# Side-chain swaps in an antibody Fv against a RelE/ParE family toxin

The target is a type II toxin-antitoxin system RelE/ParE family toxin from Pseudomonadota.

Target sequence: MKNFKFINKQSHKEFKTLPETIRIRFANDLNAICQNKAPFSKFKHLKESVGIGAIELIENGRPAFRTIYVAKFQNTVFILHSFTKTTNGVDKKAMAIAKKRYKLISLV

Starting Fv, numbered sequentially along each chain: VH: QVQLQHSGGGLEQPGGSLRISCAASGFTSNDYAMSWVRQAPGKGLQWVSTIDELFGETHYADSVRGRFTVSRDTSKNMVYLQMNSLRVEDTALYYCVKITIENSFWGQGTLVTVSS VL: DIQMTQSPATLSVSPGETVTLSCRASQSVEEFLAWYRHKAGQAPMILVSGADDRASGAPARFSGSGYGTEFTLTITSLQSEDFAVYYCLQFSDLRFTFGQGTKVEVK

Here is the predicted structure of the unmutated complex.
């Protein structure tokens, strides 16, 4: 059974800014992931844009929400980036932030 | 408690070689990346090199690339910096450093002097 | 490589004053910015990481702010141990970059 951890203070602040219902839903997903079970929400692998083992949790709507995590490590699920998704295209800024934070796992 | 103990250092001629090392102990969670930072007399802090075992990478400042090699022996908790083709401008106090997202741990430094 | 430029280069102030130091990055480093105090004969001491997260053990008089390319360190009520050189460090990659330093000296 793993624990989840925000990669840094900014990642934690982002998650806390999500609306309460979204935070609870994603927290339930992360708890399931810590038990080596599939998340309840839709998800997408981000191997190319972020890194191996990076996964985006998806909450569609107006507005839409996302949380990016990495679960490939033995004891820890790292939460990299949480954000409000715009309705237009791939969010390249969000992927770039998550990719930089992914590489900072070496500095934990 | 994290401890970083330096060894090596000393005086060399330009063109010479020297290896400096750092014994790292007291890490409790992970120990993926270690760095070397130096300070020349009267100058500021300068990053030299990082070894990252999580992603299997080494990184070097442009001023030392091709001349310095960072390596690690995890069975002995040692970090090494092999310095070849030494130049006078490599004269500095060299620190072994563990930089984390929230903190940093510095050794006491070892002096490397390059002069004819 | 990312260049980090600190200002001012030197600051002459009296104990008890409040000061603000600046650090500019040549490209965005997001929140991946730390501040260090370096007193002669000692190892550098981290004060702030993640732009605004005061490090454990750092005195409460230190606070950081900024995101992207512009960052500040504020020291309220300077103490005698604060007369030192201050460095910003970007760590958005494993090719860390220090600024050139700001020397804070007694007037």
């Amino acid at each position: 059974m793993k624990n989840f951890k925000f990669i840094n203070k900014q990642s934690h602040k982002e998650f806390k800014t999500l609306p309460e219902t979204i935070r609870i839903r994603f927290a339930n997903d992360l708890n399931a992931i810590c038990q080596n079970k599939a998340p309840f929400s839709k998800f997408k692998h981000l191997k190319e844009s972020v890194g191996i083992g990076a996964i985006e949790l998806i909450e569609n709507g107006r507005p839409a929400f996302r949380t990016i995590y990495v679960a490939k490590f033995q004891n820890t699920v790292f939460i990299l980036h949480s954000f409000t998704k715009t309705t237009n295209g791939v969010d390249k800024k969000a992927m770039a932030i998550a990719k930089k934070r992914y590489k900072l796992i070496s500095l934990v | 408690q994290v401890q970083l103990q330096h060894s090596g250092g000393g005086l060399e001629q330009p063109g010479g070689s020297l290896r400096i090392s750092c014994a790292a102990s007291g890490f409790t969670s992970n120990d993926y990346a270690m760095s070397w930072v130096r300070q020349a007399p009267g100058k500021g802090l300068q990053w030299v090199s990082t070894i990252d075992e999580l992603f299997g990478e080494t990184h070097y400042a442009d001023s030392v690339r091709g001349r310095f090699t960072v390596s690690r022996d995890t069975s002995k908790n040692m970090v090494y910096l092999q310095m070849n083709s030494l130049r006078v401008e490599d004269t500095a106090l060299y620190y072994c450093v563990k930089i984390t997202i929230e903190n940093s741990f510095w050794g006491q430094g070892t002096l490397v002097t390059v002069s004819s | 490589d990312i260049q980090m430029t600190q200002s001012p280069a030197t600051l002459s102030v009296s104990p008890g004053e409040t000061v603000t130091l600046s650090c500019r990055a040549s490209q965005s480093v997001e929140e991946f910015l730390a501040w260090y105090r370096h007193k002669a004969g000692q190892a550098p001491m981290i004060l702030v990481s993640g732009a605004d997260d005061r490090a454990s053990g750092a005195p409460a008089r230190f606070s950081g702010s900024g995101y992207g390319t512009e960052f500040t360190l504020t020291i309220t009520s300077l103490q005698s141990e604060d007369f030192a050189v201050y460095y910003c460090l970007q760590f958005s990659d494993l090719r860390f970059t220090f600024g050139q330093g700001t020397k804070v000296e007694v007037k």

Every structure and binding outcome here is a computed prediction, with no experimental measurement behind it.

## Step 1: Heavy-chain L54->G

As a variant of the starting design, our first baseline, heavy-chain L54->G is predicted to be a much weaker binder. The leucine in CDR-H2 rests against target F73, I105 and S106, whereas glycine holds no lasting contact. New contacts elsewhere with target S106 and L107 do not compensate, which suggests that this largely hydrophobic patch needs a side chain to cover it. The baseline stays.

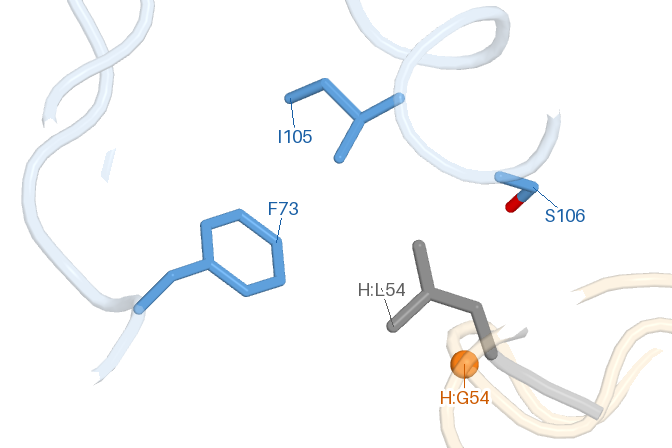
Heavy-chain L54->G beside target F73, I105 and S106, with the old side chain in gray, the new residue in orange and target residues in blue. In every panel, a dashed line is a polar contact in that particular model; the text follows the consensus of the predictions, so the two can differ.

## Step 2: Light-chain S92->N

Light-chain S92->N leaves predicted affinity about unchanged. The CDR-L3 serine only grazes target K100, while the longer asparagine hydrogen-bonds to it. An exposed hydrogen bond competes with water and may be worth little, and the heavy chain also gives up packing against target L104 and S106. The swap is not kept.

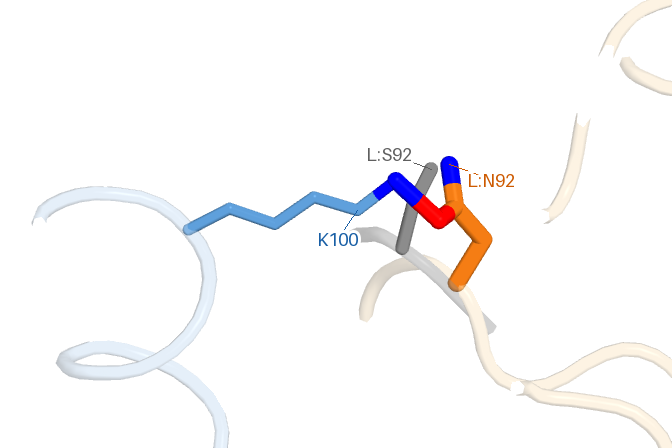
Light-chain S92->N near target K100.

## Step 3: Light-chain F91->Y

Introduced into the baseline, light-chain F91->Y produces no net change in predicted binding. The phenylalanine in CDR-L3 lies against target L104; the tyrosine loses that contact and only brushes L107. The added hydroxyl appears to be tolerated without offering anything to these nonpolar neighbours, and F91 stays.

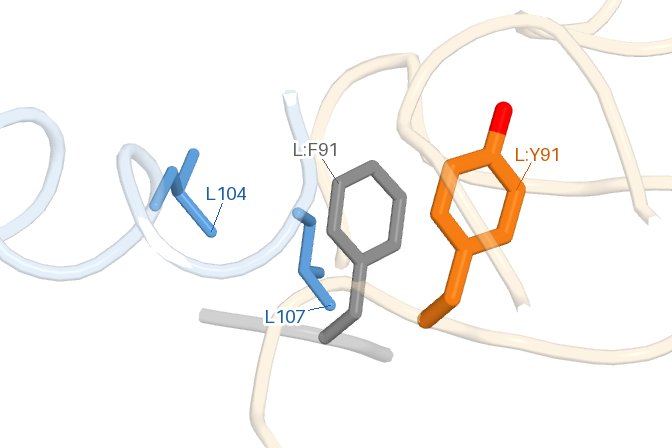
Light-chain F91->Y with target L104 and L107.

## Step 4: Light-chain D53->Y

Against the baseline, light-chain D53->Y likely ties on binding. The CDR-L2 aspartate both touches target K9 and forms a salt bridge with it. Tyrosine keeps the touch but cannot pair charges, and the neighbouring light-chain D52 loses its bridge to target K13. These ion pairs seem dispensable, though the tie gives no reason to keep the swap.

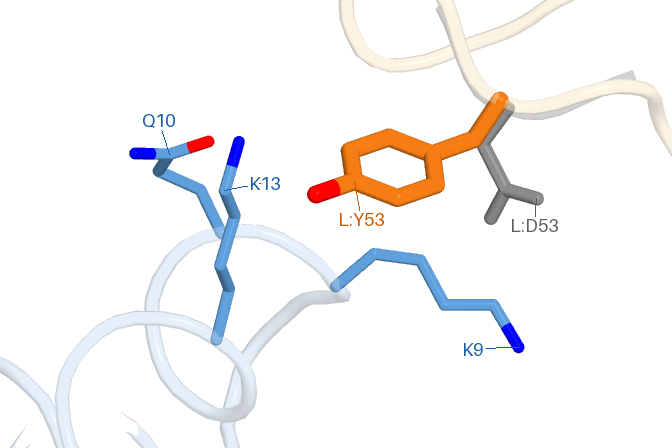
Light-chain D53->Y with target K9, Q10 and K13.

## Step 5: Heavy-chain L54->D

The next swap is heavy-chain L54->D, and the predicted outcome for binding is a steep decline. Of the leucine's partners, target F73, I105 and S106, aspartate retains only a faint contact with F73. A carboxylate is costly to strip of water beside nonpolar groups. Taken with the glycine result, this points to a need for hydrophobic bulk, and L54 remains.

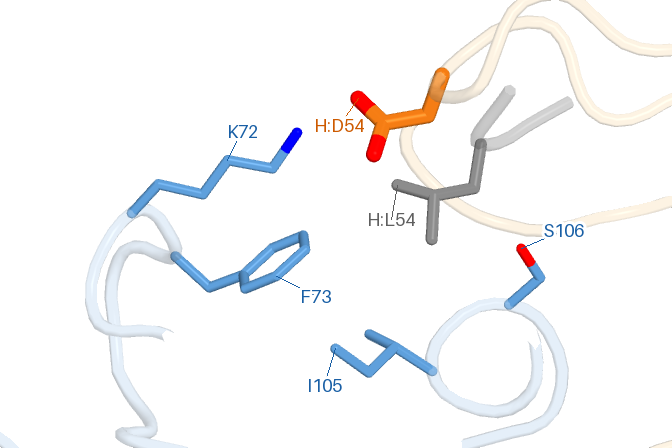
Heavy-chain L54->D with target K72, F73, I105 and S106.

## Step 6: Heavy-chain T100->S

As a variant of the baseline, heavy-chain T100->S is predicted to be a stronger binder. Threonine and serine at this CDR-H3 position both make only glancing contact with target L107, and the one change elsewhere is a lost salt bridge between light-chain D53 and target K9. The contacts do not explain the gain. Removing the branching methyl group may let the loop settle more easily. S100 enters the baseline.

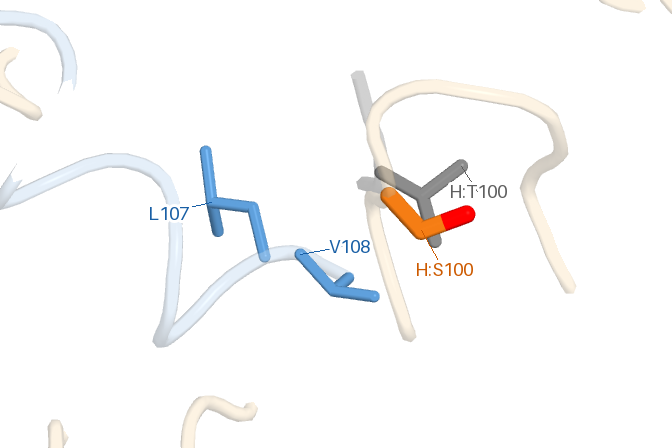
Heavy-chain T100->S near target L107 and V108.

## Step 7: Heavy-chain I101->L

Heavy-chain I101->L raises predicted affinity. The CDR-H3 isoleucine nestles against target I7, L104 and L107, and its backbone hydrogen-bonds to that of L107. Leucine preserves the backbone bond and the packing on L107 but lets go of I7 and L104, while light-chain F96 comes away from target L107.

The design thus improves while touching less. Leucine is just as nonpolar but branches farther from the backbone, so it may fit with less strain. L101 is carried forward.

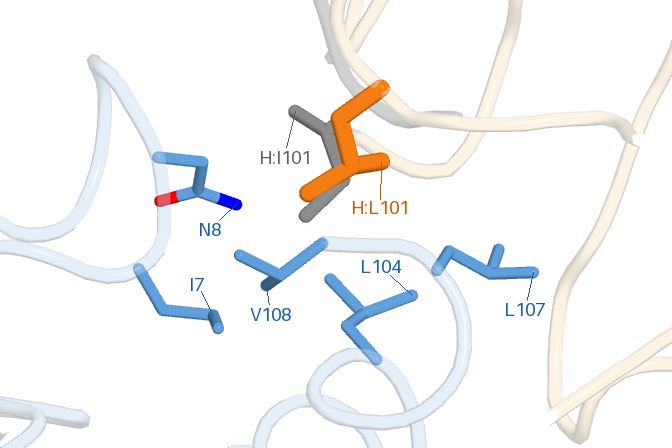
Heavy-chain I101->L among target I7, N8, L104, L107 and V108.

## Step 8: Heavy-chain I99->L

Introduced into the baseline, heavy-chain I99->L produces essentially no change in computed binding. Either residue at this CDR-H3 position is at the very edge of contact with target L107, and the rest of the interface is undisturbed. The exact shape of the hydrophobic side chain seems unimportant here. I99 is retained.

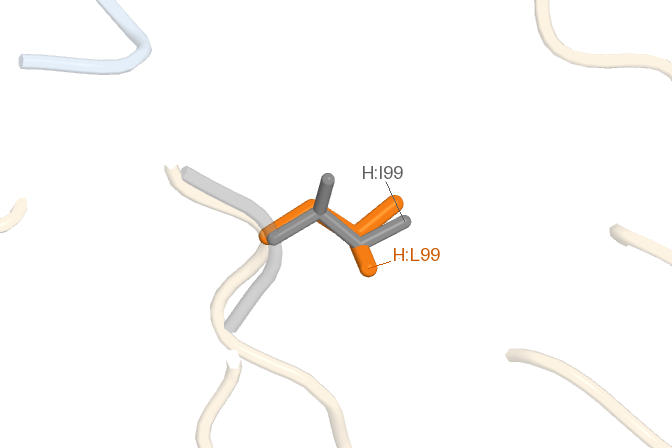
Heavy-chain I99->L, with no target residue close enough to be drawn.

## Step 9: Heavy-chain I99->N

Against the baseline, heavy-chain I99->N likely loses on binding, and by a wide margin. Asparagine has as little contact with target L107 as isoleucine does, yet the Fv shifts on the target. Heavy-chain L101 slides from target L107 to V108, and heavy-chain Y32 leaves target S106. Since leucine is tolerated and a polar amide is not, position 99 probably supports the loop through hydrophobic packing within the antibody. The swap is dropped.

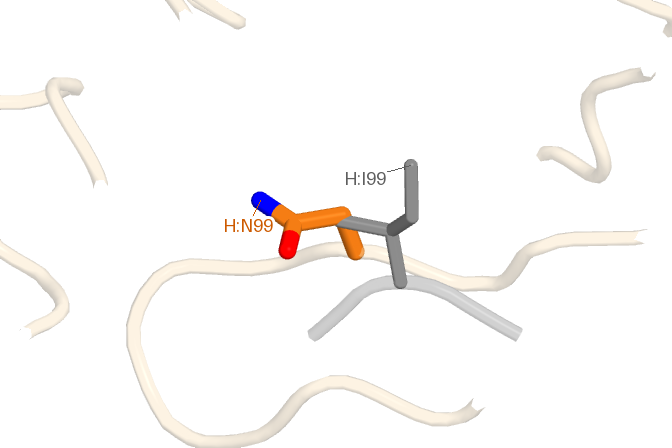
Heavy-chain I99->N, with the old binder laid onto the new pose and no target residue close enough to be drawn.

## Step 10: Heavy-chain E57->L

The binder now receives heavy-chain E57->L, and the outcome is a sharp decline in predicted binding. In the baseline, this CDR-H2 glutamate forms a salt bridge with target K103, which leucine cannot do. The variant has no reliably modelled position on the target, so its contacts cannot be read. The charge pair plausibly helps orient the loop, and E57 stays.

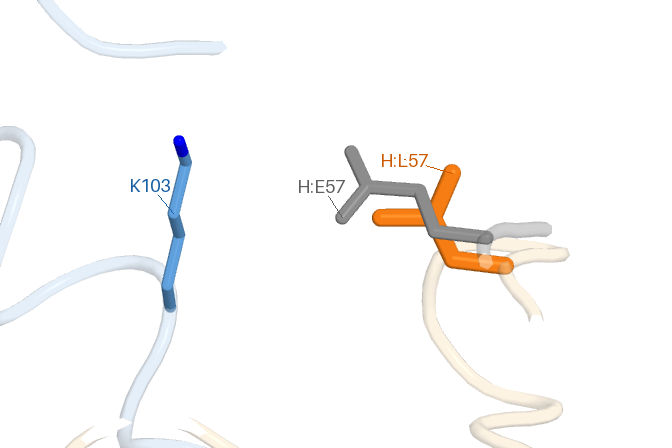
Heavy-chain E57->L with target K103.

## Step 11: Heavy-chain L101->D

As a variant of the baseline, heavy-chain L101->D is expected to be a far weaker binder. Leucine supplies packing and a backbone hydrogen bond at target L107; with aspartate, no dependable arrangement of the complex emerges. A likely cause is the charge placed on a nonpolar surface that accepts both isoleucine and leucine. The baseline is unchanged.

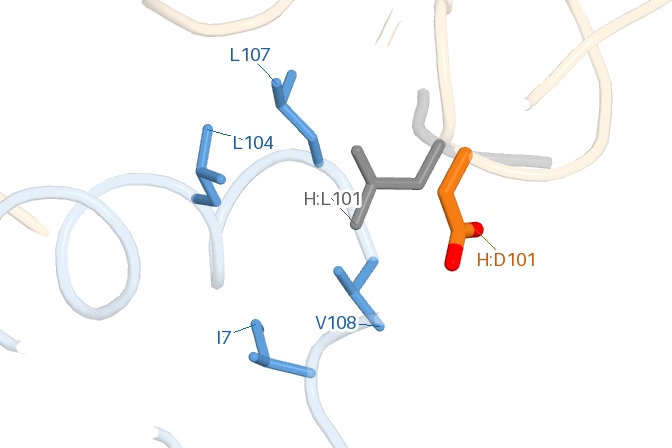
Heavy-chain L101->D with target I7, L104, L107 and V108.

## Step 12: Light-chain D52->Y

Light-chain D52->Y lowers predicted affinity greatly. The CDR-L2 aspartate pairs with target K13 and makes a backbone hydrogen bond to target K9, while tyrosine finds no stable partner. CDR-L3 also loses packing against target K100, K103 and L104. The K13 bridge disappears harmlessly in step 4, so the ring's bulk or the loss of negative charge near these lysines may matter more than that particular pair. D52 is kept.

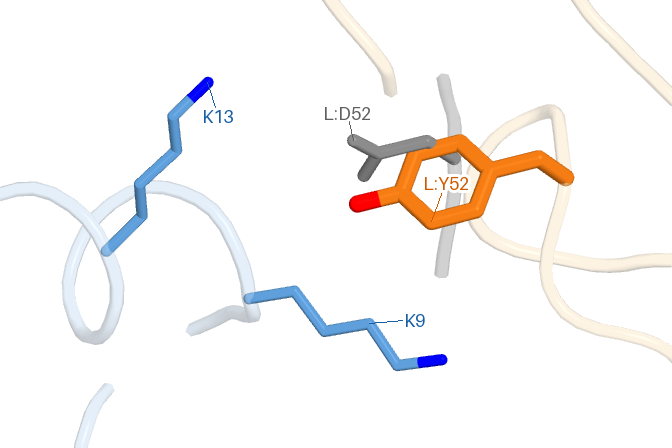
Light-chain D52->Y beside target K9 and K13.

## Step 13: Heavy-chain A33->L

Introduced into the baseline, heavy-chain A33->L produces a large loss in modelled binding. The CDR-H1 alanine lightly touches target S106 and L107, and leucine presses against both. However, heavy-chain Y32 loses target S106, and light-chain E31 and F32 lose target R101. The larger side chain probably acts as a wedge, gaining local contact at the expense of the overall fit. Alanine remains.

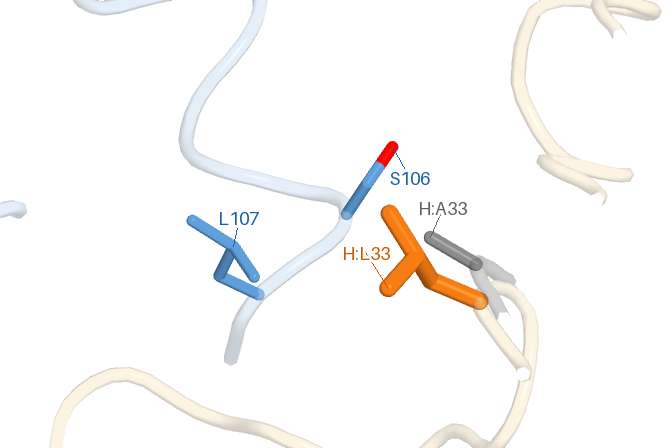
Heavy-chain A33->L against target S106 and L107.

## Step 14: Light-chain E31->D

Against the baseline, light-chain E31->D likely wins on binding. The CDR-L1 glutamate hydrogen-bonds to target N8, touches Q10 and forms a salt bridge with R101. Aspartate gives up that bridge, but keeps the bond to N8, packs against it, and hydrogen-bonds to the backbone of target K9 and Q10. A short carboxylate is well suited to capping the free backbone NH groups at the start of a helix, which may explain the gain.

Elsewhere, heavy-chain E102 pairs with target K5 and CDR-H1 gains packing on target S106 and V108, while CDR-L1 loses contacts with target K100. D31 joins the baseline.

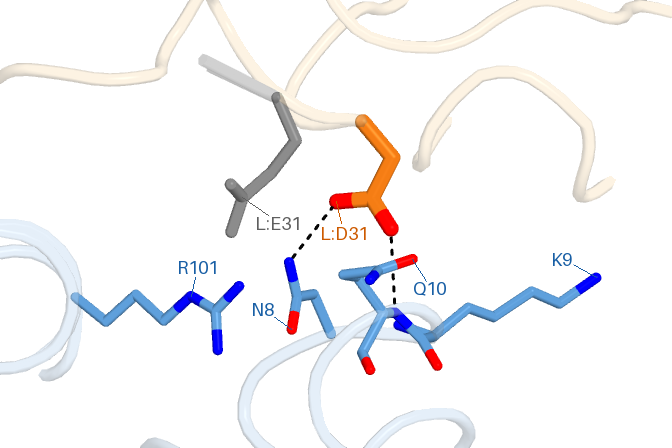
Light-chain E31->D with target N8, K9, Q10 and R101.

## Step 15: Heavy-chain A33->S

With heavy-chain A33->S, the predicted outcome for binding is no real change. Alanine now sits against target S106, and serine replaces that packing with a hydrogen bond to the S106 backbone. Meanwhile heavy-chain D52 loses its own bond to S106. Set beside the leucine result, this suggests that small size matters more than polarity at position 33. The baseline keeps alanine.

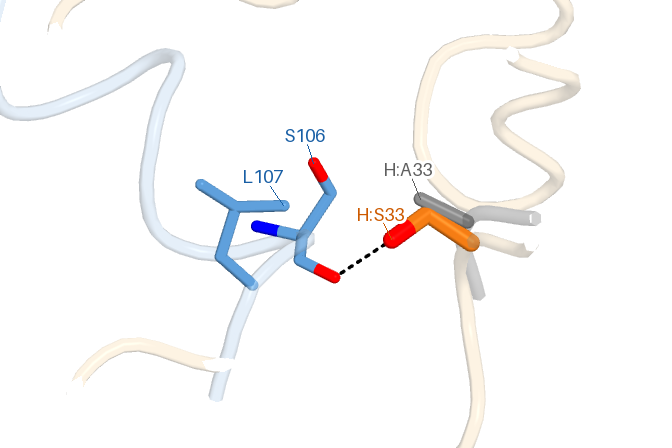
Heavy-chain A33->S beside target S106 and L107.

## Step 16: Heavy-chain L101->R

As a variant of the baseline, heavy-chain L101->R is predicted to bind much more weakly. Arginine retains the backbone hydrogen bond with target L107, but its side chain lies against N8 instead of L107. Light-chain D31 also loses its bond to the target Q10 backbone. With either charge faring badly here, the backbone bond seems insufficient without a nonpolar side chain. L101 stays.

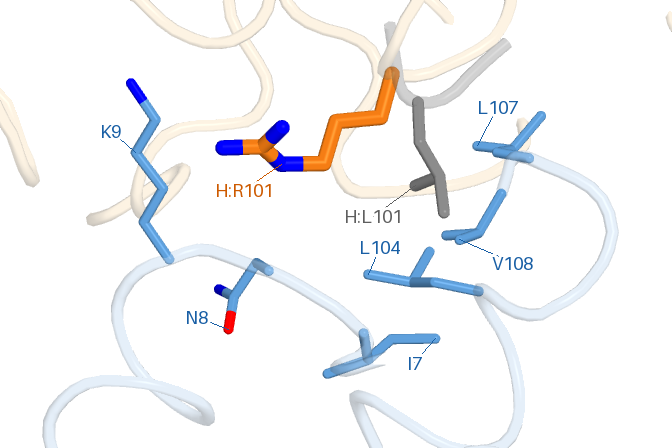
Heavy-chain L101->R among target I7, N8, K9, L104, L107 and V108.

## Step 17: Light-chain D53->W

Light-chain D53->W keeps predicted affinity about where it is. Aspartate lies against target K9 and pairs with its charge in the current baseline, whereas tryptophan makes no persistent contact. As with tyrosine, losing the bridge costs little, so this position probably lies on a forgiving rim of the interface. The swap is not adopted.

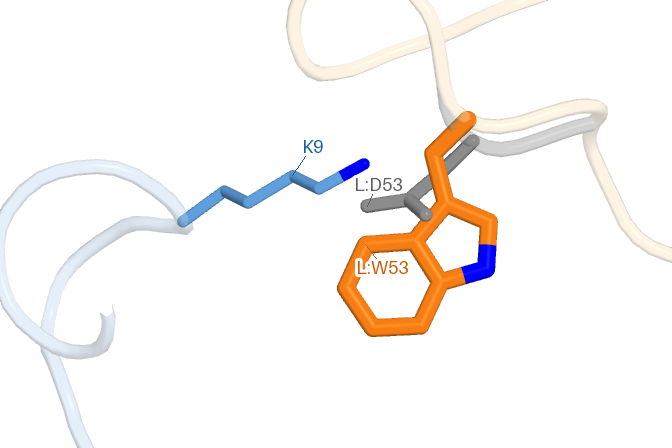
Light-chain D53->W near target K9.

## Step 18: Light-chain F96->W

Introduced into the baseline, light-chain F96->W produces a large loss in predicted binding. The CDR-L3 phenylalanine rests on target L107, but tryptophan fails to hold that contact. Heavy-chain L101 also loses its backbone bond to L107, and heavy-chain A33 leaves target S106. The larger ring probably crowds the space where the two chains meet around L107. F96 is retained.

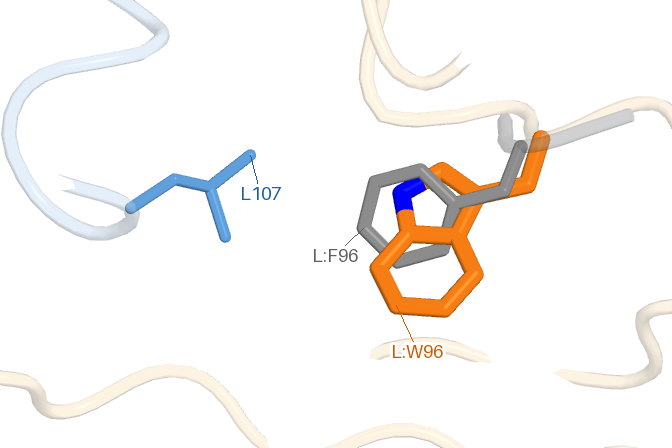
Light-chain F96->W with target L107.

## The final design

The best design is the baseline from step 14, which carries heavy-chain T100->S and I101->L and light-chain E31->D. It is predicted to bind far better than the starting Fv, and its interface is modelled with confidence.

Final sequence: VH: QVQLQHSGGGLEQPGGSLRISCAASGFTSNDYAMSWVRQAPGKGLQWVSTIDELFGETHYADSVRGRFTVSRDTSKNMVYLQMNSLRVEDTALYYCVKISLENSFWGQGTLVTVSS VL: DIQMTQSPATLSVSPGETVTLSCRASQSVEDFLAWYRHKAGQAPMILVSGADDRASGAPARFSGSGYGTEFTLTITSLQSEDFAVYYCLQFSDLRFTFGQGTKVEVK

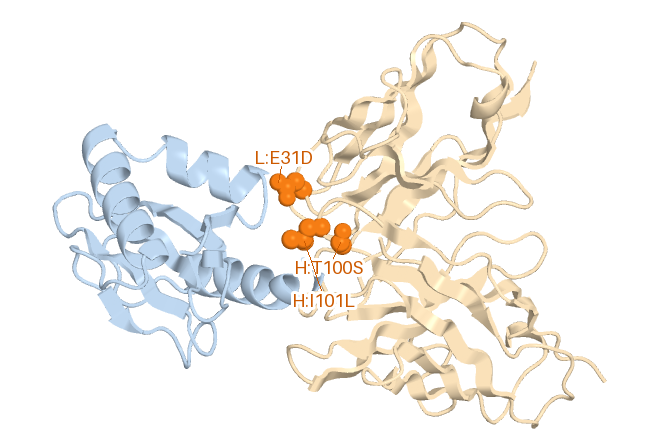
The whole final complex, with the target in pale blue, the binder in pale orange and the side chains that differ from the start as orange spheres.

## What this target wants from a binder

The predictions favor a close nonpolar fit around the target helix running from R101 to L107. Heavy-chain L101 and light-chain F91, L94 and F96 surround target L107, with L101 adding a backbone hydrogen bond, while heavy-chain L54 covers target F73, I105 and S106. Leucine is the best residue tried at both of these heavy-chain positions. Nearby in the heavy chain, the predictions favor a small residue at 33, a hydrophobic one at 99 and serine over threonine at 100.

Around this core, they favor well-placed acids: heavy-chain E57 at target K103, light-chain D52 near target K9 and K13, and light-chain D31 against target N8 and the backbone of K9 and Q10. Light-chain positions 53 and 92 accept the swaps tried without benefit.

They disfavor charge at heavy-chain 54 or 101, loss of the side chain at 54, a polar residue at 99 and removal of the acid at 57. They also disfavor extra bulk at heavy-chain 33 and at light-chain 52 or 96. All the swaps that improve predicted binding preserve the residue's chemistry and adjust only its length or branching.